The binder covers a patch on the bromodomain of human bromodomain-containing protein 2 where helices meet loops, and where aromatic and aliphatic side chains lie alongside acidic and basic ones.

Target sequence: GKLSEQLKHCNGILKELLSKKHAAYAWPFYKPVDASALGLHDYHDIIKHPMDLSTVKRKMENRDYRDAQEFAADVRLMFSNCYKYNPPDHDVVAMARKLQDVFEFRYAKM

The starting binder is an antibody Fv: VH: QITLKESGPTLVKPTQTLTLTCTFSGFSLSTNLMVVSWIRQPPGKALEWLASINIYDDKSYNPSLKSRLTVTKDTSKNQVVLTMTNMDPVDTATYYCARVRLLGFAYWGQGTLVTVSS VL: DIQMTQSPSSLSTSVGDRVTITCRASQDISKELAWYQQKPGKAPKLLIYDASKLLSGVASRFSGSGSGTDFTFTISSLQPEDVATYFCQQALNFIITFGQGTKLEIK

Structure prediction before any mutation:
């Protein structure tokens, strides 16, 4: 039905965000932030709901998303966490903005 | 104050293994994305990328040289190390380490000339 | 490997002239292209990334454009300090290749 088609398009967007075409700026978002390994000792004090593309992928595969809006909320949460935790002039913020431009363009075209 | 500096031998004999160290400063690995690359330039010739490594220990290598290259890092020492086996006179070049910012190499070391000869 | 072909290989022109250098990728690289200036005995200096975005502190006479396979680098009014070799660089799929360079001289 209509929801199945919307989620198929969302999965296509997810595959693009994970593709080699965007890898140079997407790679920081591939896996959950490992705060300990990165020395980000305040990360979980500031970010209460971590999100990353591997978690989005797992939720899509497990059929956890009921519609496109739930999928988009998680992708946007991932970007919002980056903007909240990091100063606006950090490289990772620029990378997030670039990847979010890809996401928002594709999502709007659905 | 972001700096990178290459160190290692300046003269290597054919067949020997080259080991170069890039030491960097002026940033914390804990709060910054790190992609550090090795790039060489033979005298009067174009730049040739060799290898890259990121904070997660993901590595990439120039496919034509992959069998001869190993890149590693030591985050506690702010170092990235390149090993290149079976050196030949054609490998004579200035070797640079460089750090990626915004999809380009915005920070470069001064370079070190490595001469390969008998 | 994605090959980057620059033209011209060398260029001699006058102070104040407009300079145009082109770079062609052997396959579609979207906007994943950077431009560098390199003076003799020095490491390269990044000028432009994402095909057209000027790095902070780089003079406004430098610009870039293009997408896909065809890219252009322009100096709007050549200055004496712009004598250098210029080259492009792509980084699609973490594999990095550089153009062979364009040597720019003043008449």
């Amino acid at each position: 039905g209509k929801l199945s088609e919307q989620l198929k398009h969302c999965n296509g967007i997810l595959k693009e965000l994970l593709s080699k075409k965007h890898a140079a700026y997407a790679w920081p978002f591939y896996k959950p932030v490992d705060a300990s390994a990165l020395g980000l000792h305040d990360y979980h004090d500031i970010i209460k709901h971590p999100m990353d593309l591997s978690t989005v992928k797992r939720k899509m595969e497990n059929r956890d998303y009921r519609d496109a809006q739930e999928f988009a909320a998680d992708v946007r949460l991932m970007f919002s966490n980056c903007y909240k935790y990091n100063p606006p002039d950090h490289d990772v913020v620029a990378m997030a903005r670039k990847l979010q431009d890809v996401f928002e363009f594709r999502y709007a075209k659905m | 104050q972001i700096t990178l500096k290459e160190s290692g031998p300046t003269l290597v004999k054919p067949t020997q293994t080259l080991t170069l160290t890039c030491t960097f400063s002026g940033f914390s690995l804990s709060t910054n994305l790190m992609v550090v690359s090795w790039i060489r330039q033979p005298p009067g010739k174009a730049l040739e990328w060799l290898a890259s490594i990121n904070i997660y220990d993901d590595k990439s290598y120039n496919p034509s040289l992959k069998s001869r290259l190993t890149v590693t890092k030591d985050t506690s020492k702010n170092q990235v190390v390149l090993t290149m086996t079976n050196m030949d006179p054609v490998d004579t070049a200035t070797y640079y380490c460089a750090r990626v910012r915004l999809l380009g190499f915005a920070y470069w070391g001064q370079g070190t000339l490595v001469t390969v000869s008998s | 490997d994605i090959q980057m072909t620059q033209s011209p290989s060398s260029l001699s022109t006058s102070v104040g002239d407009r300079v145009t250098i082109t770079c062609r990728a052997s396959q579609d690289i979207s906007k994943e292209l950077a431009w560098y200036q390199q003076k003799p005995g020095k490491a390269p200096k990044l000028l432009i990334y994402d095909a057209s975005k000027l790095l902070s502190g780089v003079a406004s006479r430098f610009s870039g454009s293009g997408s896909g396979t065809d890219f252009t680098f322009t100096i709007s009014s050549l200055q004496p300090e712009d004598v250098a070799t210029y080259f492009c660089q792509q980084a699609l799929n973490f594999i990095i290749t550089f153009g062979q360079g364009t040597k720019l001289e003043i008449k």

Binder residues carry H: for the heavy chain or L: for the light chain, and target residues have no prefix. Numbering is sequential along each chain and follows no antibody scheme. All structures and binding effects here are computed, not measured.

Round 1. H:Ser30Leu and H:Thr31Met in CDR-H1: likely on par with the starting sequence, which remains the working design. H:Leu30 gives up the serine's contact with Gly39 and only grazes Ala37 and Leu38, while H:Met31 stays as peripheral as the threonine. H:Arg99 gains a salt bridge to Asp91, but H:Leu33 comes off Trp27 and Pro28, so gains and losses may cancel.

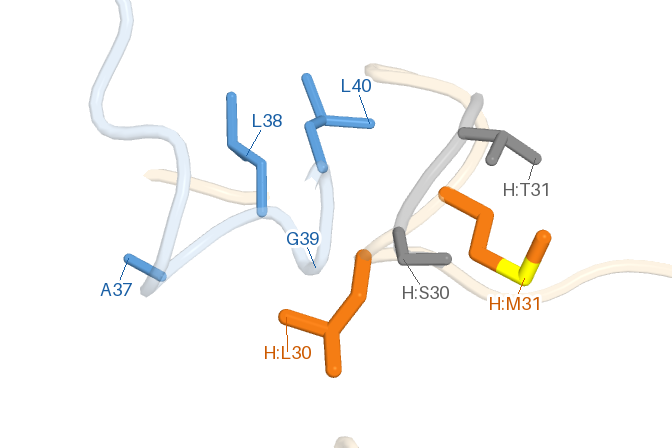
H:Ser30Leu and H:Thr31Met, with old side chains in gray, new ones in orange, and target residues Ala37, Leu38, Gly39 and Leu40 in blue. The close-ups each come from a single predicted structure, whose polar contacts are dashed; the text follows the consensus of the predictions, so the two can differ.

Round 2 tries H:Phe105Leu in CDR-H3 and L:Phe94Ala in CDR-L3; binding holds steady, per the model. Neither side chain at H:105 makes a lasting target contact. The alanine sheds the ring that rests on Ala23 and Trp27, while H:Arg99 pairs with Asp91 and H:Arg101 hydrogen-bonds to the Ala24 backbone, perhaps in compensation. Neither substitution is kept.

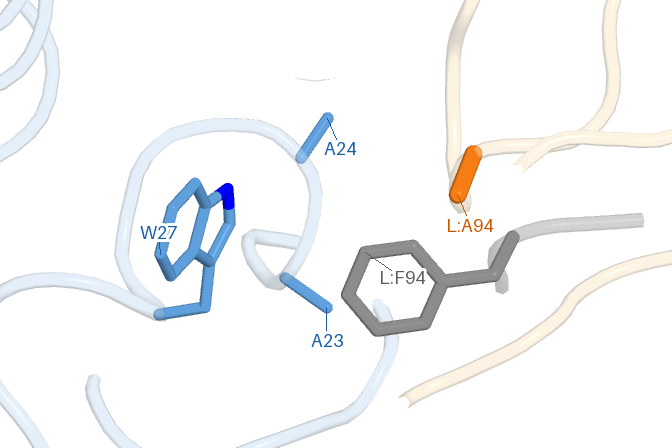
L:Phe94Ala beside Ala23, Ala24 and Trp27.

Round 3. Against the working design, the variant with H:Thr31Leu and H:Asn54Leu ranks lower for predicted binding and is dropped. Beforehand, H:Asn54 in CDR-H2 lies against Trp27, and H:Thr31 brushes Leu38, Leu40 and His90. The variant cannot be placed reliably on the target, so no new contacts explain the decline.

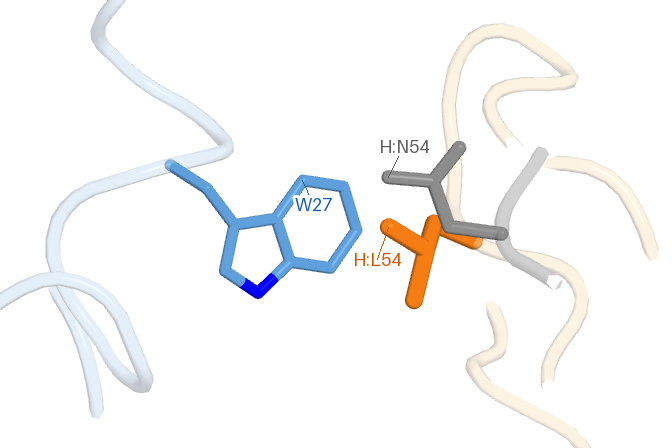
H:Asn54Leu with Trp27.

Round 4. With H:Arg101Glu and L:Asn93Trp, engagement with the target likely fades sharply. H:Arg101 in CDR-H3 forms a salt bridge with Asp91, and L:Asn93 in CDR-L3 sits against Lys20. A glutamate could repel Asp91 and a tryptophan could crowd Lys20, but the new pose is too uncertain to show either. Both are discarded.

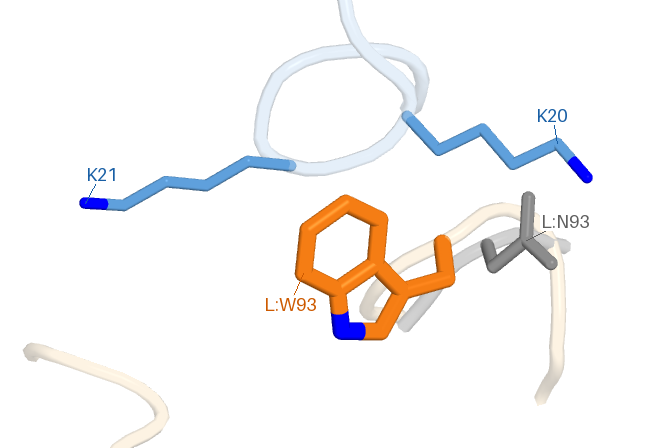
L:Asn93Trp with Lys20 and Lys21.

Round 5. H:Leu29Trp and H:Thr31Trp in CDR-H1: likely level with the working design, which stays unchanged. H:29 has no stable target contact before or after. H:Trp31 reaches Pro87 and His90, and the neighboring H:Asn32 gains a hydrogen bond to His90. However, H:Leu33 loses Trp27 and H:Leu103 loses Tyr25, which may offset what the larger ring adds.

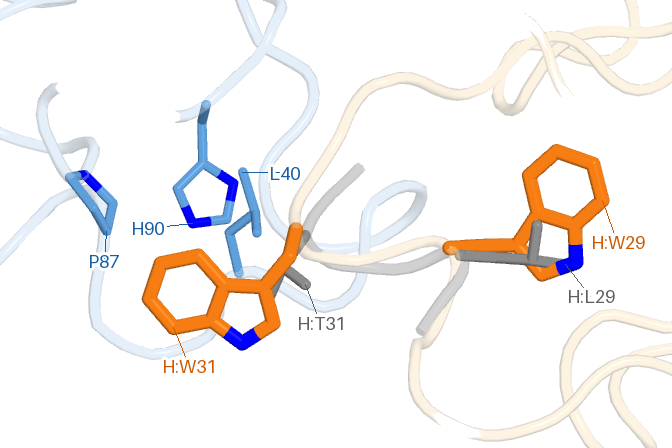
H:Thr31Trp and H:Leu29Trp with Leu40, Pro87 and His90.

Round 6 tries H:Ser30Leu and L:Glu32Val; modelled binding stays about the same. In CDR-L1, the valine trades a salt bridge with Lys98 for nonpolar contact with Ala24 and Tyr25, while H:30 lets go of Gly39. The whole pose shifts, bringing H:Asp58 to the target's Lys31 but taking H:Asn54 off Trp27, so the local trade is hard to judge. The pair is set aside.

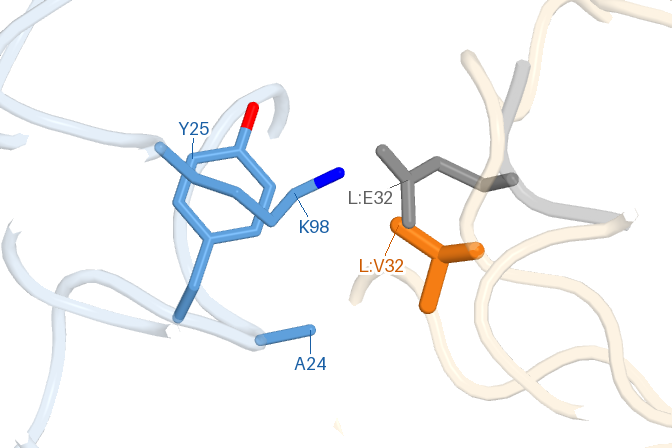
L:Glu32Val with Ala24, Tyr25 and Lys98.

Round 7. Compared with the working design, the variant carrying H:Leu33His, H:Val35Phe and H:Leu102Tyr ranks far lower for predicted binding and is rejected. In CDR-H1, H:Leu33 covers Trp27, Pro28 and Val92, and H:Val35 also meets Trp27; H:Leu102 in CDR-H3 only skims Asp91 and Ala94. Added polarity or bulk may suit this hydrophobic patch poorly, though no dependable pose emerges to confirm it.

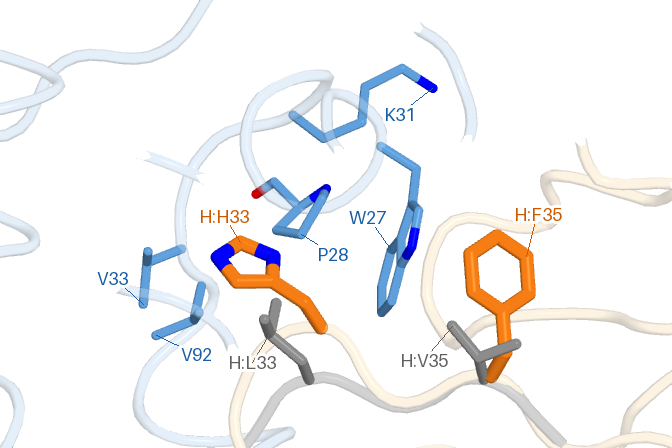
H:Leu33His and H:Val35Phe with Trp27, Pro28 and Val92, the old binder laid onto the new pose.

Round 8. With H:Val35Trp and H:Arg101Asn, engagement likely weakens greatly, and neither is kept. A large ring replaces the valine beside Trp27, and a neutral amide replaces the charge that pairs with Asp91. Crowding or lost attraction could be responsible, but the variant's placement is uncertain and the effects cannot be separated.

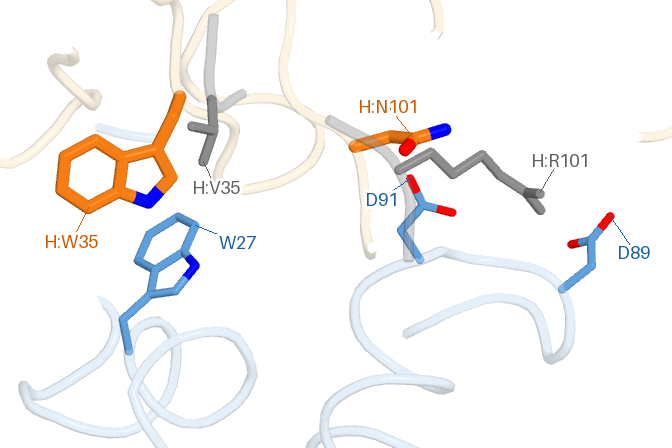
H:Arg101Asn and H:Val35Trp with Trp27, Asp89 and Asp91.

Round 9. L:Lys31Asn and L:Glu32Leu in CDR-L1: likely a slightly better binder than the working design. The leucine gives up the salt bridge to Lys98 and settles against Tyr25, a natural partner for a nonpolar side chain. L:Asn31 lightly touches Lys98, where the lysine has no regular contact, and removing a like charge nearby may help. Although H:Ser30 loses Gly39, both substitutions enter the working design.

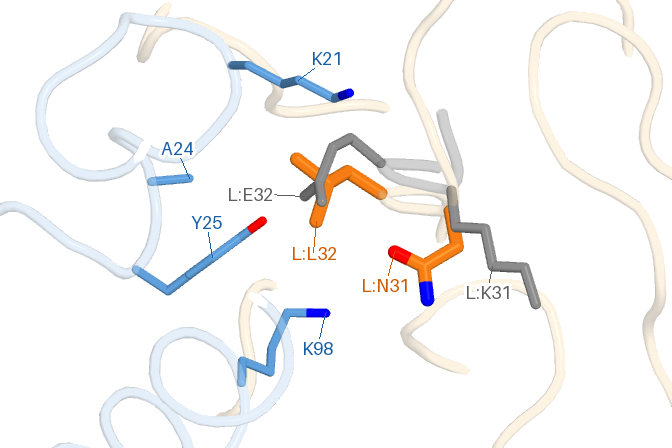
L:Glu32Leu and L:Lys31Asn with Lys21, Ala24, Tyr25 and Lys98.

Round 10 tries H:Asp58Gly and H:Arg101Lys; binding is essentially unchanged, per the model. H:58 in CDR-H2 holds no steady contact in either form. The lysine still leans on Asp91 but lacks the arginine's salt bridge and its hydrogen bond to the Asp89 backbone. H:Met34 picks up Trp27 and Pro28 as H:Leu33 loses Pro28 and Val92. The working design stands.

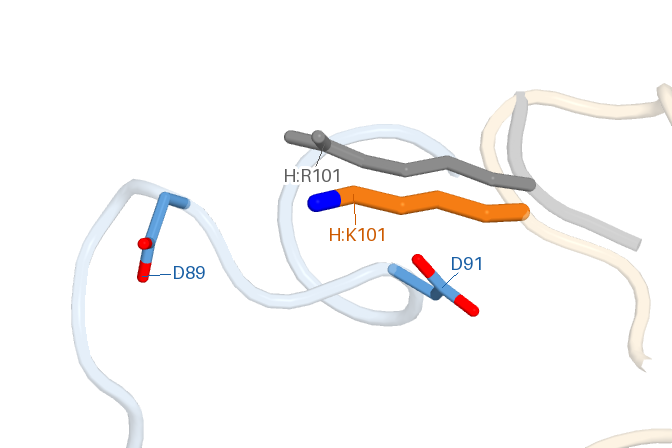
H:Arg101Lys with Asp89 and Asp91.

Round 11. Benchmarked against the working design, the variant with H:Arg101Lys and H:Leu102Asn ranks higher for predicted binding. The lysine again touches Asp91 without a salt bridge, but H:Asn102 now makes a backbone hydrogen bond to Asp91, which the leucine hardly reaches. H:Leu103 loses Lys98. Since the lysine brings no gain in round 10, the asparagine plausibly matters, though it is never tested alone. Both are carried forward.

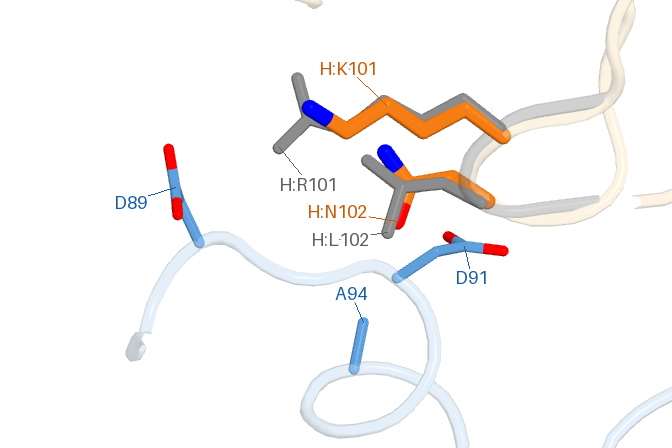
H:Arg101Lys and H:Leu102Asn with Asp89, Asp91 and Ala94.

Round 12. With H:Asn32His, H:Leu33Ile and L:Leu32Tyr, engagement likely fades. The histidine exchanges a hydrogen bond to His90 for contact with Leu38 and Leu40, the isoleucine adds His90 and Asp91, and the tyrosine adds Lys98. Elsewhere, H:Tyr56 leaves Leu38 and L:Phe94 leaves Ala24 and Trp27. The lost hydrogen bond and aromatic packing may outweigh the additions. None is retained.

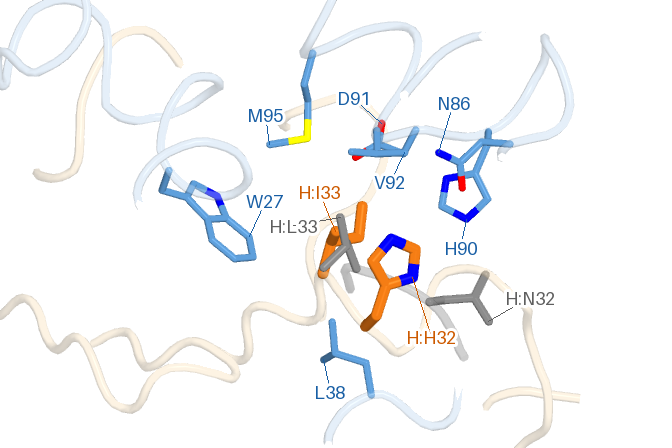
H:Leu33Ile and H:Asn32His with Trp27, Leu38, His90, Asp91 and Val92.

Round 13. H:Val35Thr, H:Ile55Thr and H:Tyr56Phe in the binder: likely on par with the working design, and not adopted. The more polar threonines loosen the contacts of H:35 with Trp27 and of H:55, in CDR-H2, with Leu38. The phenylalanine covers both target residues as the tyrosine does, and H:Leu103 gains Tyr25 and Lys98, possibly making up the difference.

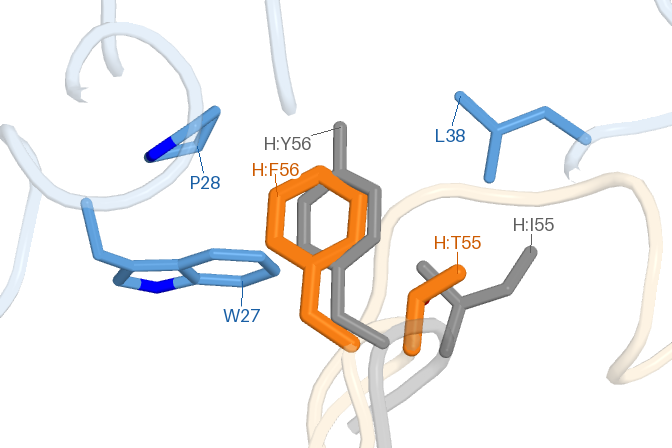
H:Tyr56Phe and H:Ile55Thr with Trp27, Pro28 and Leu38.

Round 14 tries H:Met34Val and H:Tyr56Phe; computed binding holds steady. H:34 in CDR-H1 makes no consistent target contact either way. The ring at H:56 again stays on Trp27 and Leu38, suggesting that its hydroxyl contributes little. The working design is unchanged.

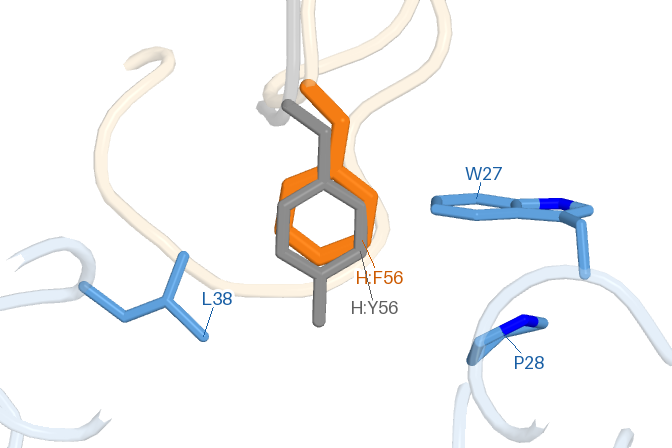
H:Tyr56Phe with Trp27, Pro28 and Leu38.

Round 15. Set against the working design, the variant with H:Met34Val and H:Asn102Ser ranks lower for predicted binding and is dropped. The valine now reaches Asp91, and CDR-H1 gains backbone hydrogen bonds to His90, but H:102 loses its bond to Asp91 and H:Leu33 slips off Trp27. As the valine is tolerated in round 14, the serine is the likelier cause, perhaps through a change in loop shape.

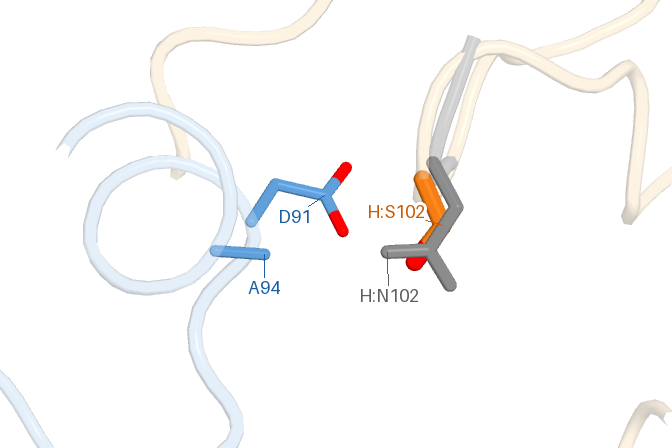
H:Asn102Ser with Asp91 and Ala94.

Round 16. With H:Ser30Ala, H:Leu33Met and L:Phe94Met, engagement likely intensifies slightly. The alanine gives up a faint contact with Leu38. H:Met33 keeps Pro28 and Val92 while exchanging Trp27 for His90, and L:Met94 keeps Ala24 and Trp27 but releases Ala23. Flexible nonpolar side chains may fit these surfaces a little better, though the contacts do not clearly explain the gain. All three join the working design.

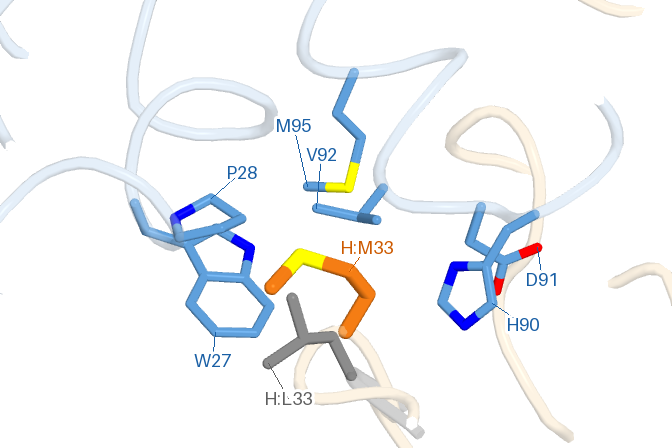
H:Leu33Met with Trp27, Pro28, His90 and Val92.

The best design overall is the one from round 16: VH: QITLKESGPTLVKPTQTLTLTCTFSGFSLATNMMVVSWIRQPPGKALEWLASINIYDDKSYNPSLKSRLTVTKDTSKNQVVLTMTNMDPVDTATYYCARVKNLGFAYWGQGTLVTVSS VL: DIQMTQSPSSLSTSVGDRVTITCRASQDISNLLAWYQQKPGKAPKLLIYDASKLLSGVASRFSGSGSGTDFTFTISSLQPEDVATYFCQQALNMIITFGQGTKLEIK

It carries H:Ser30Ala, H:Leu33Met, H:Arg101Lys, H:Leu102Asn, L:Lys31Asn, L:Glu32Leu and L:Phe94Met. It is predicted to bind far better than the start, with moderate confidence in the modelled interface.

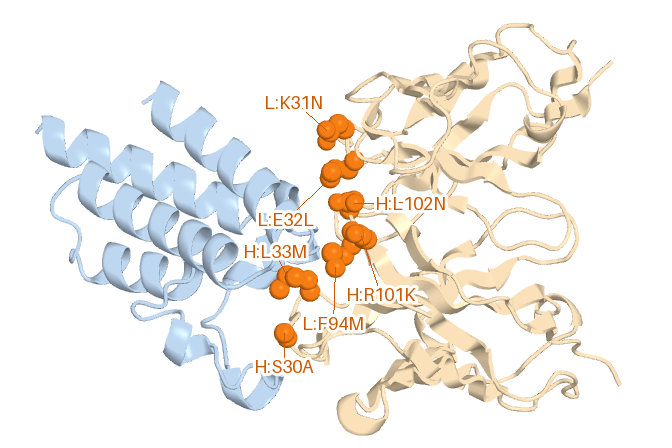
The final complex, with the target in pale blue, the binder in pale orange, and side chains that differ from the start as orange spheres.

The predictions favor a binder that surrounds Trp27, Pro28, Leu38 and Val92 with mostly nonpolar side chains: methionine at H:33 and L:94, a compact valine at H:35, isoleucine at H:55 and an aromatic ring at H:56, with H:Asn54 retained beside Trp27. At Asp91 they favor polar partners, with H:Arg99 supplying the salt bridge, a positive side chain at H:101 and asparagine at H:102. Around Ala24, Tyr25 and Lys98, they favor leucines at H:103 and L:32, with L:Asp50 pairing with the lysine.

Because every round combines substitutions, the warnings are inferences. The predictions disfavor combinations that put a large ring at H:35, remove or reverse the charge at H:101, or replace the asparagines at H:32, H:54 or H:102. Extra bulk at H:29 to H:31 brings no predicted benefit, and added contacts can fail to pay off when existing ones around Trp27 or Asp91 are lost.